# A two-helix minibinder on a metallo-beta-lactamase domain

The binder covered a surface of loops and short helical stretches, where leucines and prolines lay among polar and acidic side chains. This surface belonged to a metallo-beta-lactamase domain-containing protein from Candidatus Woesearchaeota. Nothing here was measured: every structure and every effect on binding is a prediction.

Target: MKMAAEQISENVWKVNADSNIFIIRLKNLVIIDAGNAAYKDQIIKDINSIIDPSEVEAVIFTHLHYDHIGCFDLFSNARFYASKQEIKNLRDNALGTVLEPALAARISKMKLDDITGLGISEFEVINSPGHTAGSICIRYGNILFTGDTKFQNGYGRTDLPTSVPEKMDETLEMIEGIEYDILCPGHDY

Starting binder: MSERRRRKFLILLKFMFERFLESLEKSGGDSEEIEKIFREYVEMFLEQLRIFVEEERKERENQ

In silico complex, binder last:
Amino acid sequence: MKMAAEQISENVWKVNADSNIFIIRLKNLVIIDAGNAAYKDQIIKDINSIIDPSEVEAVIFTHLHYDHIGCFDLFSNARFYASKQEIKNLRDNALGTVLEPALAARISKMKLDDITGLGISEFEVINSPGHTAGSICIRYGNILFTGDTKFQNGYGRTDLPTSVPEKMDETLEMIEGIEYDILCPGHDY
Amino acid sequence: MSERRRRKFLILLKFMFERFLESLEKSGGDSEEIEKIFREYVEMFLEQLRIFVEEERKERENQ
């Protein structure tokens, strides 16, 4: 039995179960990614040990693959955000964007707001095309949330339906130039 | 570009086929549920084929 909840900083926590979910307590509660539904019971337990999910006001998706959006329905009062490009990809081909049929059908019915309307001045949203065309990173102080663009020991695959491999080198070079002390990737690879 | 698009299509089909088999396994052998799963996945496979063909056509038109 492994405790998956970890405090990253005074107001940032990580829940690991296949993928990473990050909880950030500002004036409001914000979540970055919503995990893999295959691990929903563990995720519910770990999140409830830190916060009440009904109090989450915003969920930010770094990208729309199934293992990063799977438990979105835990956050019943939240607004959900993704990049304009990910939202476009979802409209063009939900299955190709989400890579899981049942979840693709469900997410297609939900309201997703463009990340440019987020309105949280503490966050810098950085377009990071490569793993998917609409992938984003979020910088918060000295912490960089990279989704599946960059991991501690590698980078995201670029051979998937919405991938743009021709952009990945430029994206990784740009990330290398970003100042941060703590890397918070979408997986602990 | 056309080769890369075909490869991505085949990778998507692999993901879909894996989910299809998992759904059949979870059905427990119930024939009504099996028929429902087949109908749903056939429609999804056909939809993905339609999207692939349309994207290939648009790519040729933009060359």

The binder's first helix ran from target Pro165 and Glu166, across the Asp159–Ser163 loop, to the stretch from Leu95 to Pro101. Its second helix met Asn93, Leu95 and Pro101. Throughout, residues numbered up to 63 are the binder's, and higher numbers are the target's. Each step was compared with the template, the best design so far, which changed only where stated.

## Contacts along both helices

The first variant had phenylalanine in place of Lys8, histidine in place of Ile11 and tryptophan in place of Tyr41. Modelled with the target, it was seemingly a far weaker binder, with no reliable placement. Lys8 had hydrogen-bonded to the backbone of target Ser163, which a phenylalanine side chain cannot do. Ile11 had touched Asp159 and Tyr41 had touched Pro101, so any of the mutations could have contributed.

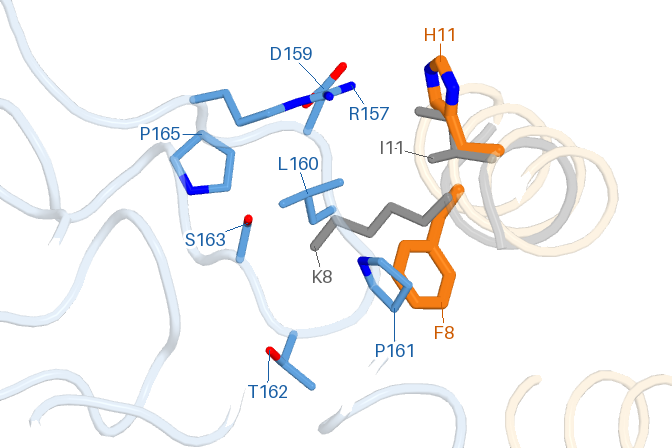
Phe8 and His11, overlaid on the template's pose near target Asp159–Ser163, with old side chains gray, new ones orange and target residues blue. Each close-up shows one of several predicted models, with close polar atoms joined by dashes; the text counts only contacts that most of the models share.

With phenylalanine in place of Met16, the predicted interaction was severely undermined. Met16 had rested against target Leu95, and the variant found no dependable binding position. As this was the only mutation, the site probably suited a flexible chain better than a rigid ring.

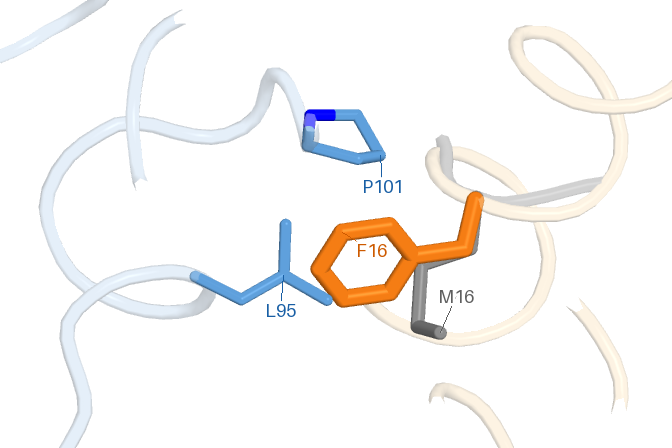
Phenylalanine in place of Met16, overlaid on the template's pose beside target Leu95 and Pro101.

Isoleucine in place of Met44 and phenylalanine in place of Gln48 were expected to lower affinity sharply. The complex became too uncertain to interpret. Met44 had lain against target Pro101, while Gln48 had touched Leu95 and hydrogen-bonded to Asn93. Losing that polar partner was one plausible cost.

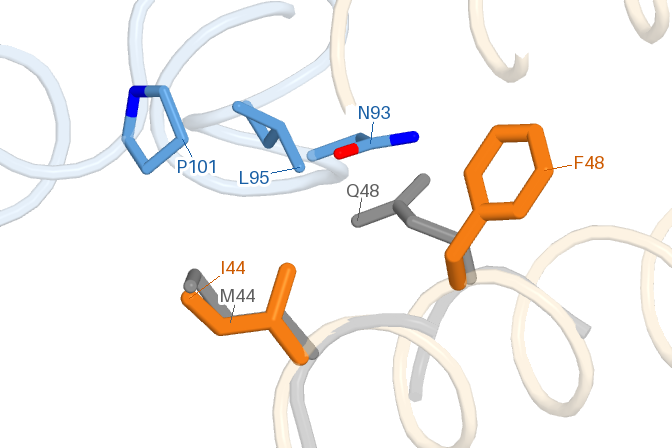
Ile44 and Phe48, overlaid on the template's pose near target Asn93, Leu95 and Pro101.

With leucine in place of Arg4, histidine in place of Phe15 and valine in place of Ile51, the modelled association deteriorated greatly. Again no trustworthy arrangement emerged. The mutations removed Arg4's salt bridge to target Glu166, put a polar ring where Phe15 had met Leu99 and Leu160, and shortened the side chain facing Asn93.

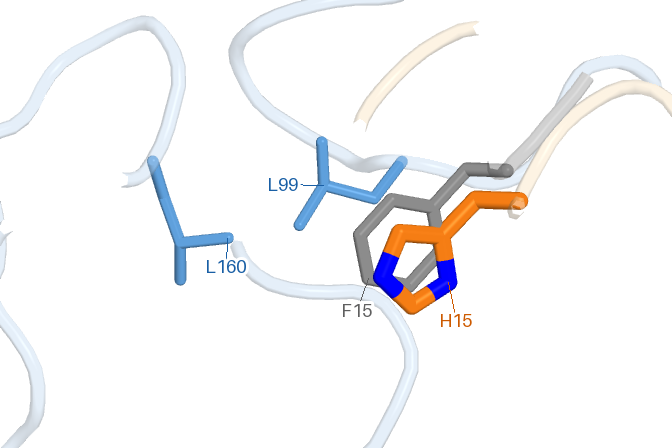
Histidine in place of Phe15, with target Leu99 and Leu160.

## Around target Leu95, Leu99 and Pro101

The variant with tryptophan in place of Arg19 was seemingly a stronger binder in the model, and became the template. Arg19 had lain against target Glu100 and Pro101. Trp19 kept only Pro101, and the binder's Tyr41 lost touch with that proline. The gain therefore did not come from additional partners; perhaps the broad indole ring covered proline's nonpolar face better.

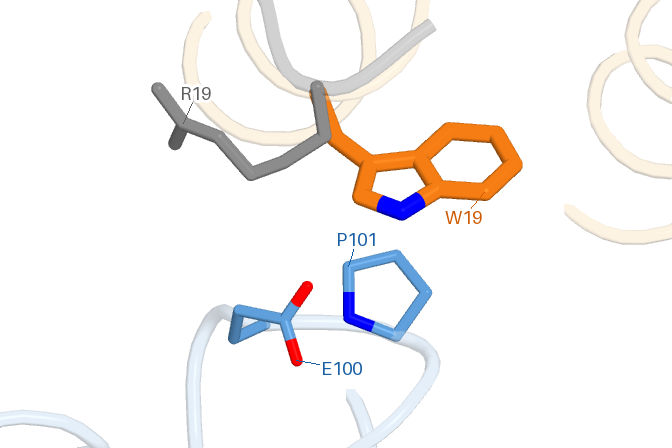
Tryptophan in place of Arg19, with target Glu100 and Pro101.

Tryptophan in place of Phe15 heavily undermined the computed interaction. Phe15 had reached both target Leu99 and Leu160, whereas Trp15 touched only Leu99. The larger ring may have fitted poorly between the leucines.

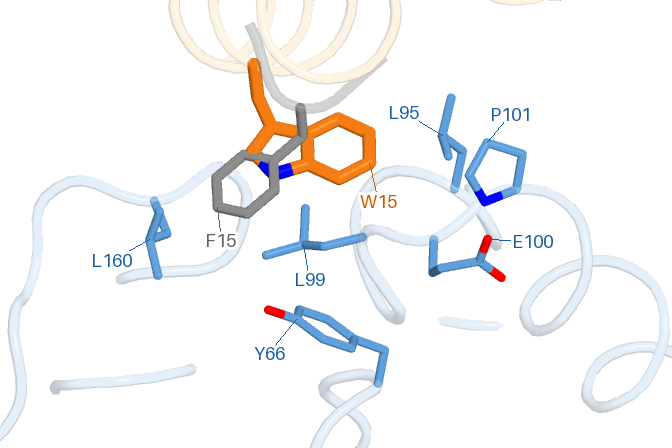
Tryptophan in place of Phe15, among target Leu95, Leu99, Pro101 and Leu160.

Methionine in place of Lys8, phenylalanine in place of Met16 and leucine in place of Gln48 were predicted to reduce affinity drastically. No convincing complex formed. The new side chains could not make the old hydrogen bonds to target Ser163 and Asn93, and Phe16 had already been costly alone.

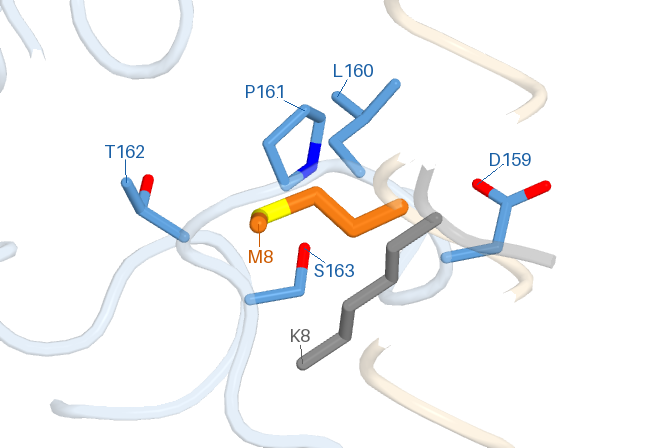
Methionine in place of Lys8, overlaid on the template's pose beside target Asp159–Ser163.

With glutamine in place of Lys8, tryptophan in place of Leu12 and alanine in place of Met44, the predicted association worsened. Gln8 kept the bond to target Ser163 and added one to the Leu160 backbone. Trp12 bonded to the Leu95 backbone but gave up Gly96, and Ala44 lost Pro101. Although Trp19 gained Tyr66 and a bond to the Leu99 backbone, Phe15 left Leu99 and Met16 shifted from Leu95 to Pro101. The new hydrogen bonds apparently did not offset the disturbed packing.

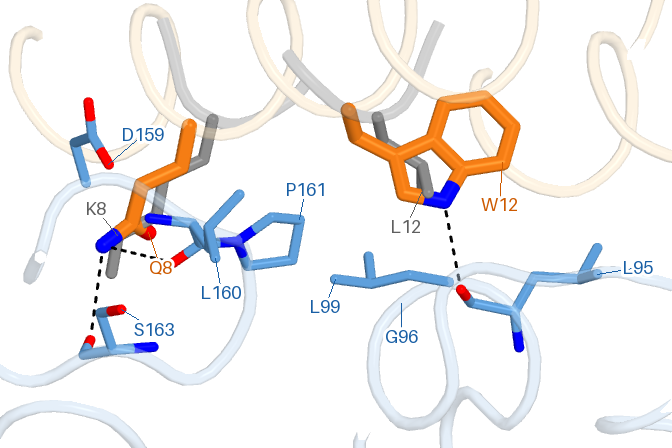
Gln8 and Trp12, with target Leu95, Gly96, Leu160, Pro161 and Ser163.

The variant with glutamate in place of Phe15 and threonine in place of Ile51 was, as modelled, a much weaker binder. Its position on the target was unresolved. A charge beside Leu99 and Leu160 would be costly to bury, though the more polar residue facing Asn93 may also have mattered.

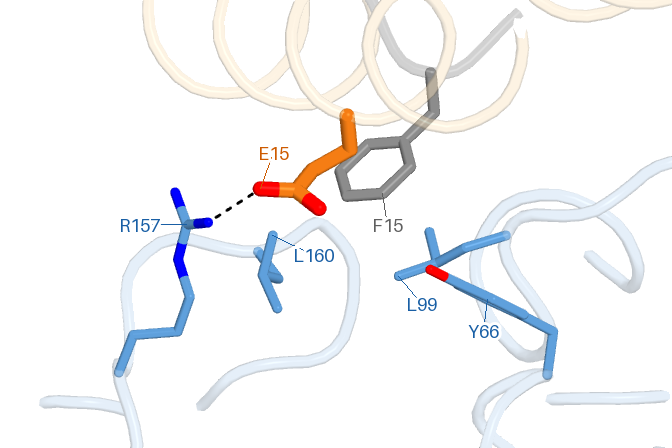
Glutamate in place of Phe15, near target Tyr66, Leu99, Arg157 and Leu160.

## The target's Asp159–Glu166 stretch

With arginine in place of Lys8, alanine in place of Ile11 and histidine in place of Met44, the predicted interaction suffered badly. Arg8 bonded to the backbones of target Leu160 and Ser163, His44 kept Pro101, and Trp19 gained Tyr66, Leu99 and Glu100. Ala11, however, only grazed Asp159 and Leu160. That thinner packing may have hurt, but the contacts hardly explained so large a drop.

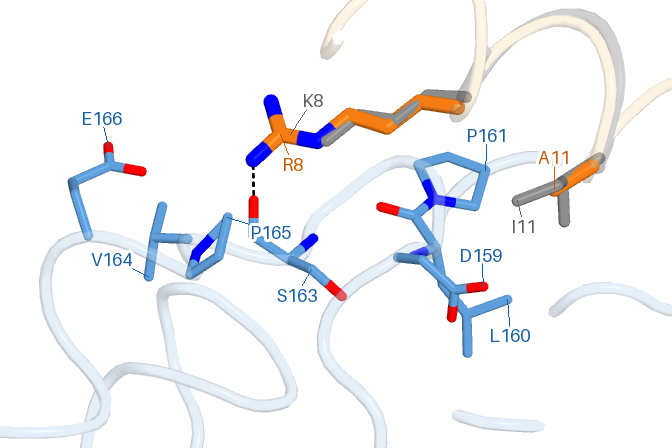
Arg8 and Ala11, with target Asp159, Leu160, Pro161 and Ser163.

Tyrosine in place of Lys8, methionine in place of Phe15 and serine in place of Gln48 were expected to lower affinity. Tyr8 bonded to the backbone of target Leu160 instead of Ser163, and Ile11 moved from Asp159 to Pro161. Met15 kept Leu99 but traded Leu160 for Leu95 and Pro101. Ser48, probably too short, lost the bond to Asn93.

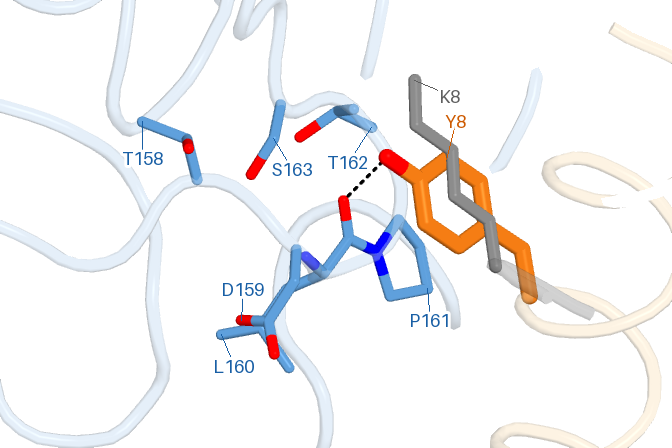
Tyrosine in place of Lys8, beside target Thr158–Ser163.

With glutamine in place of both Arg4 and Lys8, the modelled association improved, and this variant became the template. Gln4 stayed against target Pro165 without the salt bridge to Glu166. Gln8 still lay on Leu160 and Pro161, and bonded to the backbone of Leu160 as well as Ser163. A neutral amide, able to donate and accept hydrogen bonds, plausibly suited this loop, although neither mutation was tested alone.

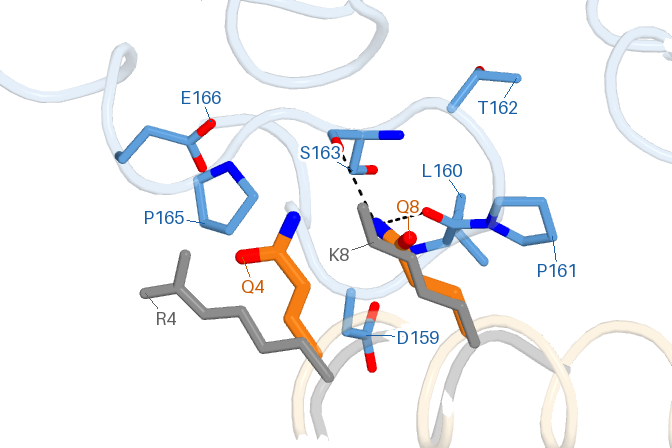
Gln4 and Gln8, with target Leu160, Pro161, Ser163, Pro165 and Glu166.

## The middle of the first helix and its surroundings

The variant with valine in place of Ile11 and isoleucine in place of Phe15 was computed to bind about as well as the template. Val11 touched target Pro161 instead of Asp159, and Ile15 kept Leu99 while exchanging Leu160 for Pro101. An aromatic ring thus appeared unnecessary at position 15.

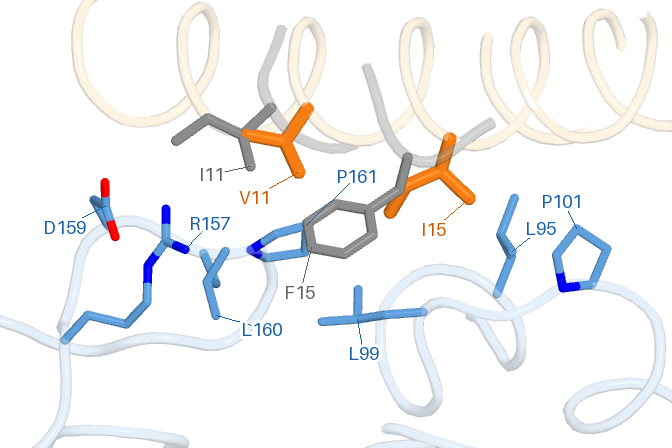
Val11 and Ile15, with target Leu99, Pro101, Asp159, Leu160 and Pro161.

Tyrosine in place of Gln8, phenylalanine in place of Leu12 and methionine in place of Phe15 undermined the predicted interaction. Tyr8 touched only target Asp159, giving up the backbone bonds, while Met15 lost Leu160 and Gln4 lost Pro165. Phe12 added Leu99, and Trp19 added Leu95 and Leu99, but this packing seemingly could not make up for the loosened hold on the loop.

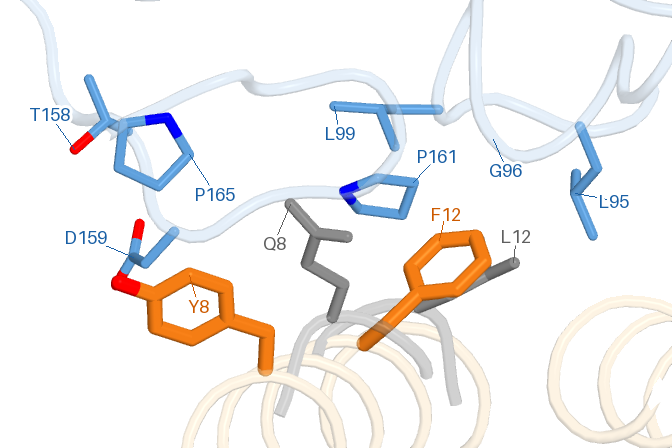
Tyr8 and Phe12, with target Leu95, Gly96, Leu99, Asp159 and Pro161.

Isoleucine in place of both Phe15 and Leu24, together with serine in place of Val42, was expected to raise affinity, and the variant became the template. Ile15 kept target Leu99 but not Leu160, and Leu12 and Met44 lost contact with Leu95. Trp19 gained Tyr66, Glu100 and a hydrogen bond to the Leu99 backbone. The smaller Ile15 may have let the tryptophan settle, though those contacts had also appeared in weaker variants. Positions 24 and 42 had no lasting target contact before or after, so their share remained unknown.

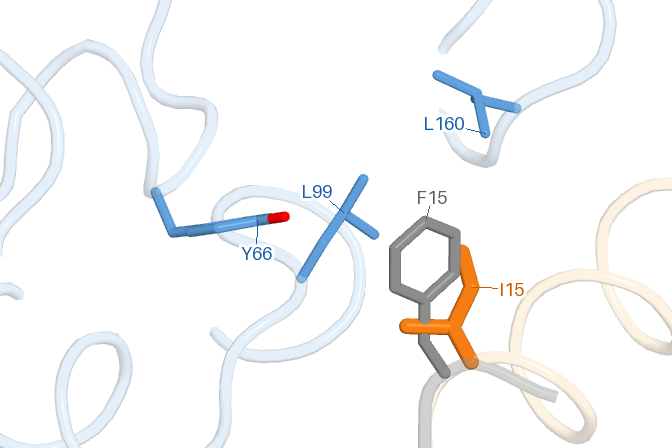
Isoleucine in place of Phe15, with target Tyr66, Leu99 and Leu160.

With valine in place of Ile11 and leucine in place of Val53, the modelled association seemed to hold, and the template stayed. Ile11 had rested on target Asp159, whereas Val11 merely brushed Asp159, Leu160 and Pro161. Position 53 stayed clear of the target. A slight shortening at position 11 looked tolerable.

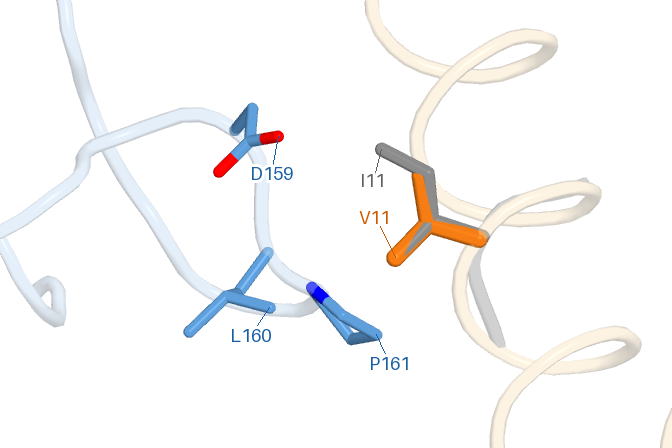
Valine in place of Ile11, with target Asp159, Leu160 and Pro161.

The variant with valine in place of both Ile11 and Ile37 was seemingly a weaker binder in the model. Val11 moved to target Pro161, and Leu12 and Met44 regained Leu95, but Trp19 lost Tyr66, Glu100 and its bond to Leu99. Because Val11 had been tolerated elsewhere, Val37 may have altered the packing between the helices, despite making no steady target contact.

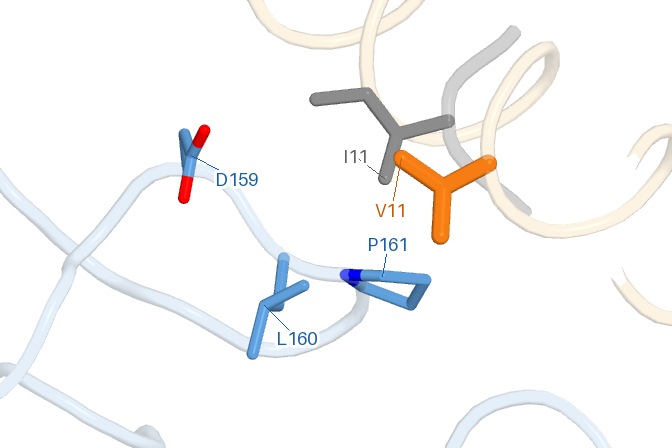
Valine in place of Ile11, beside the target's Asp159–Pro161 segment.

With valine in place of Ile11, tyrosine in place of Trp19 and lysine in place of Arg50, the predicted interaction was weakened. Val11 only skimmed the loop, and position 50 stayed off the target. Tyr19 kept Glu100 and Pro101 but lost Tyr66 and the Leu99 backbone bond. Losing the indole's breadth and its NH donor was the likeliest cause.

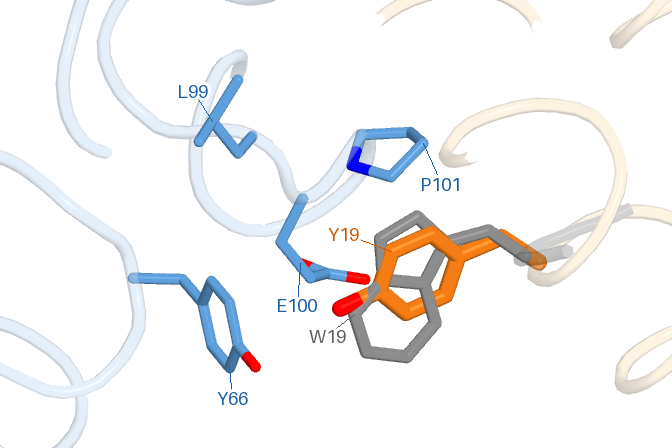
Tyrosine in place of Trp19, with target Tyr66, Leu99, Glu100 and Pro101.

## The interface as a whole

The best design carried Gln4, Gln8, Ile15, Trp19, Ile24 and Ser42. It was predicted to bind far better than the starting design, and its interface was modelled with confidence.

Final binder: MSEQRRRQFLILLKIMFEWFLESIEKSGGDSEEIEKIFREYSEMFLEQLRIFVEEERKERENQ

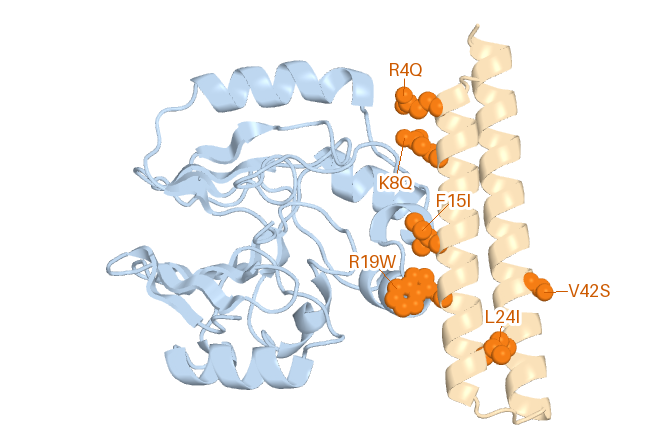
The final complex, with the target pale blue, the binder pale orange and side chains that differ from the start as orange spheres.

The predictions favored tryptophan at binder position 19, covering target Tyr66, Glu100 and Pro101 and bonding to the Leu99 backbone. At the other end they favored glutamines as a pair, with position 4 on Pro165 and position 8 bonding to the Leu160 and Ser163 backbones. The salt bridge to Glu166 appeared dispensable.

Between these sites, the models preferred moderately sized hydrophobic side chains: isoleucine or valine at 11 by Asp159, leucine at 12 on Gly96 and Pro161, isoleucine or phenylalanine at 15 on Leu99, and methionine at 16 on Leu95. On the second helix, the best design retained Tyr41 and Met44 on Pro101, with Gln48 bonding to Asn93 and Ile51 beside it.

The clearest things to avoid were tryptophan at 15 and phenylalanine at 16, each very costly alone in the predictions. Aromatic rings at 8 or 12, polar residues at 15, and replacements of Met44 or Gln48 also fared poorly, though only in combination with other mutations.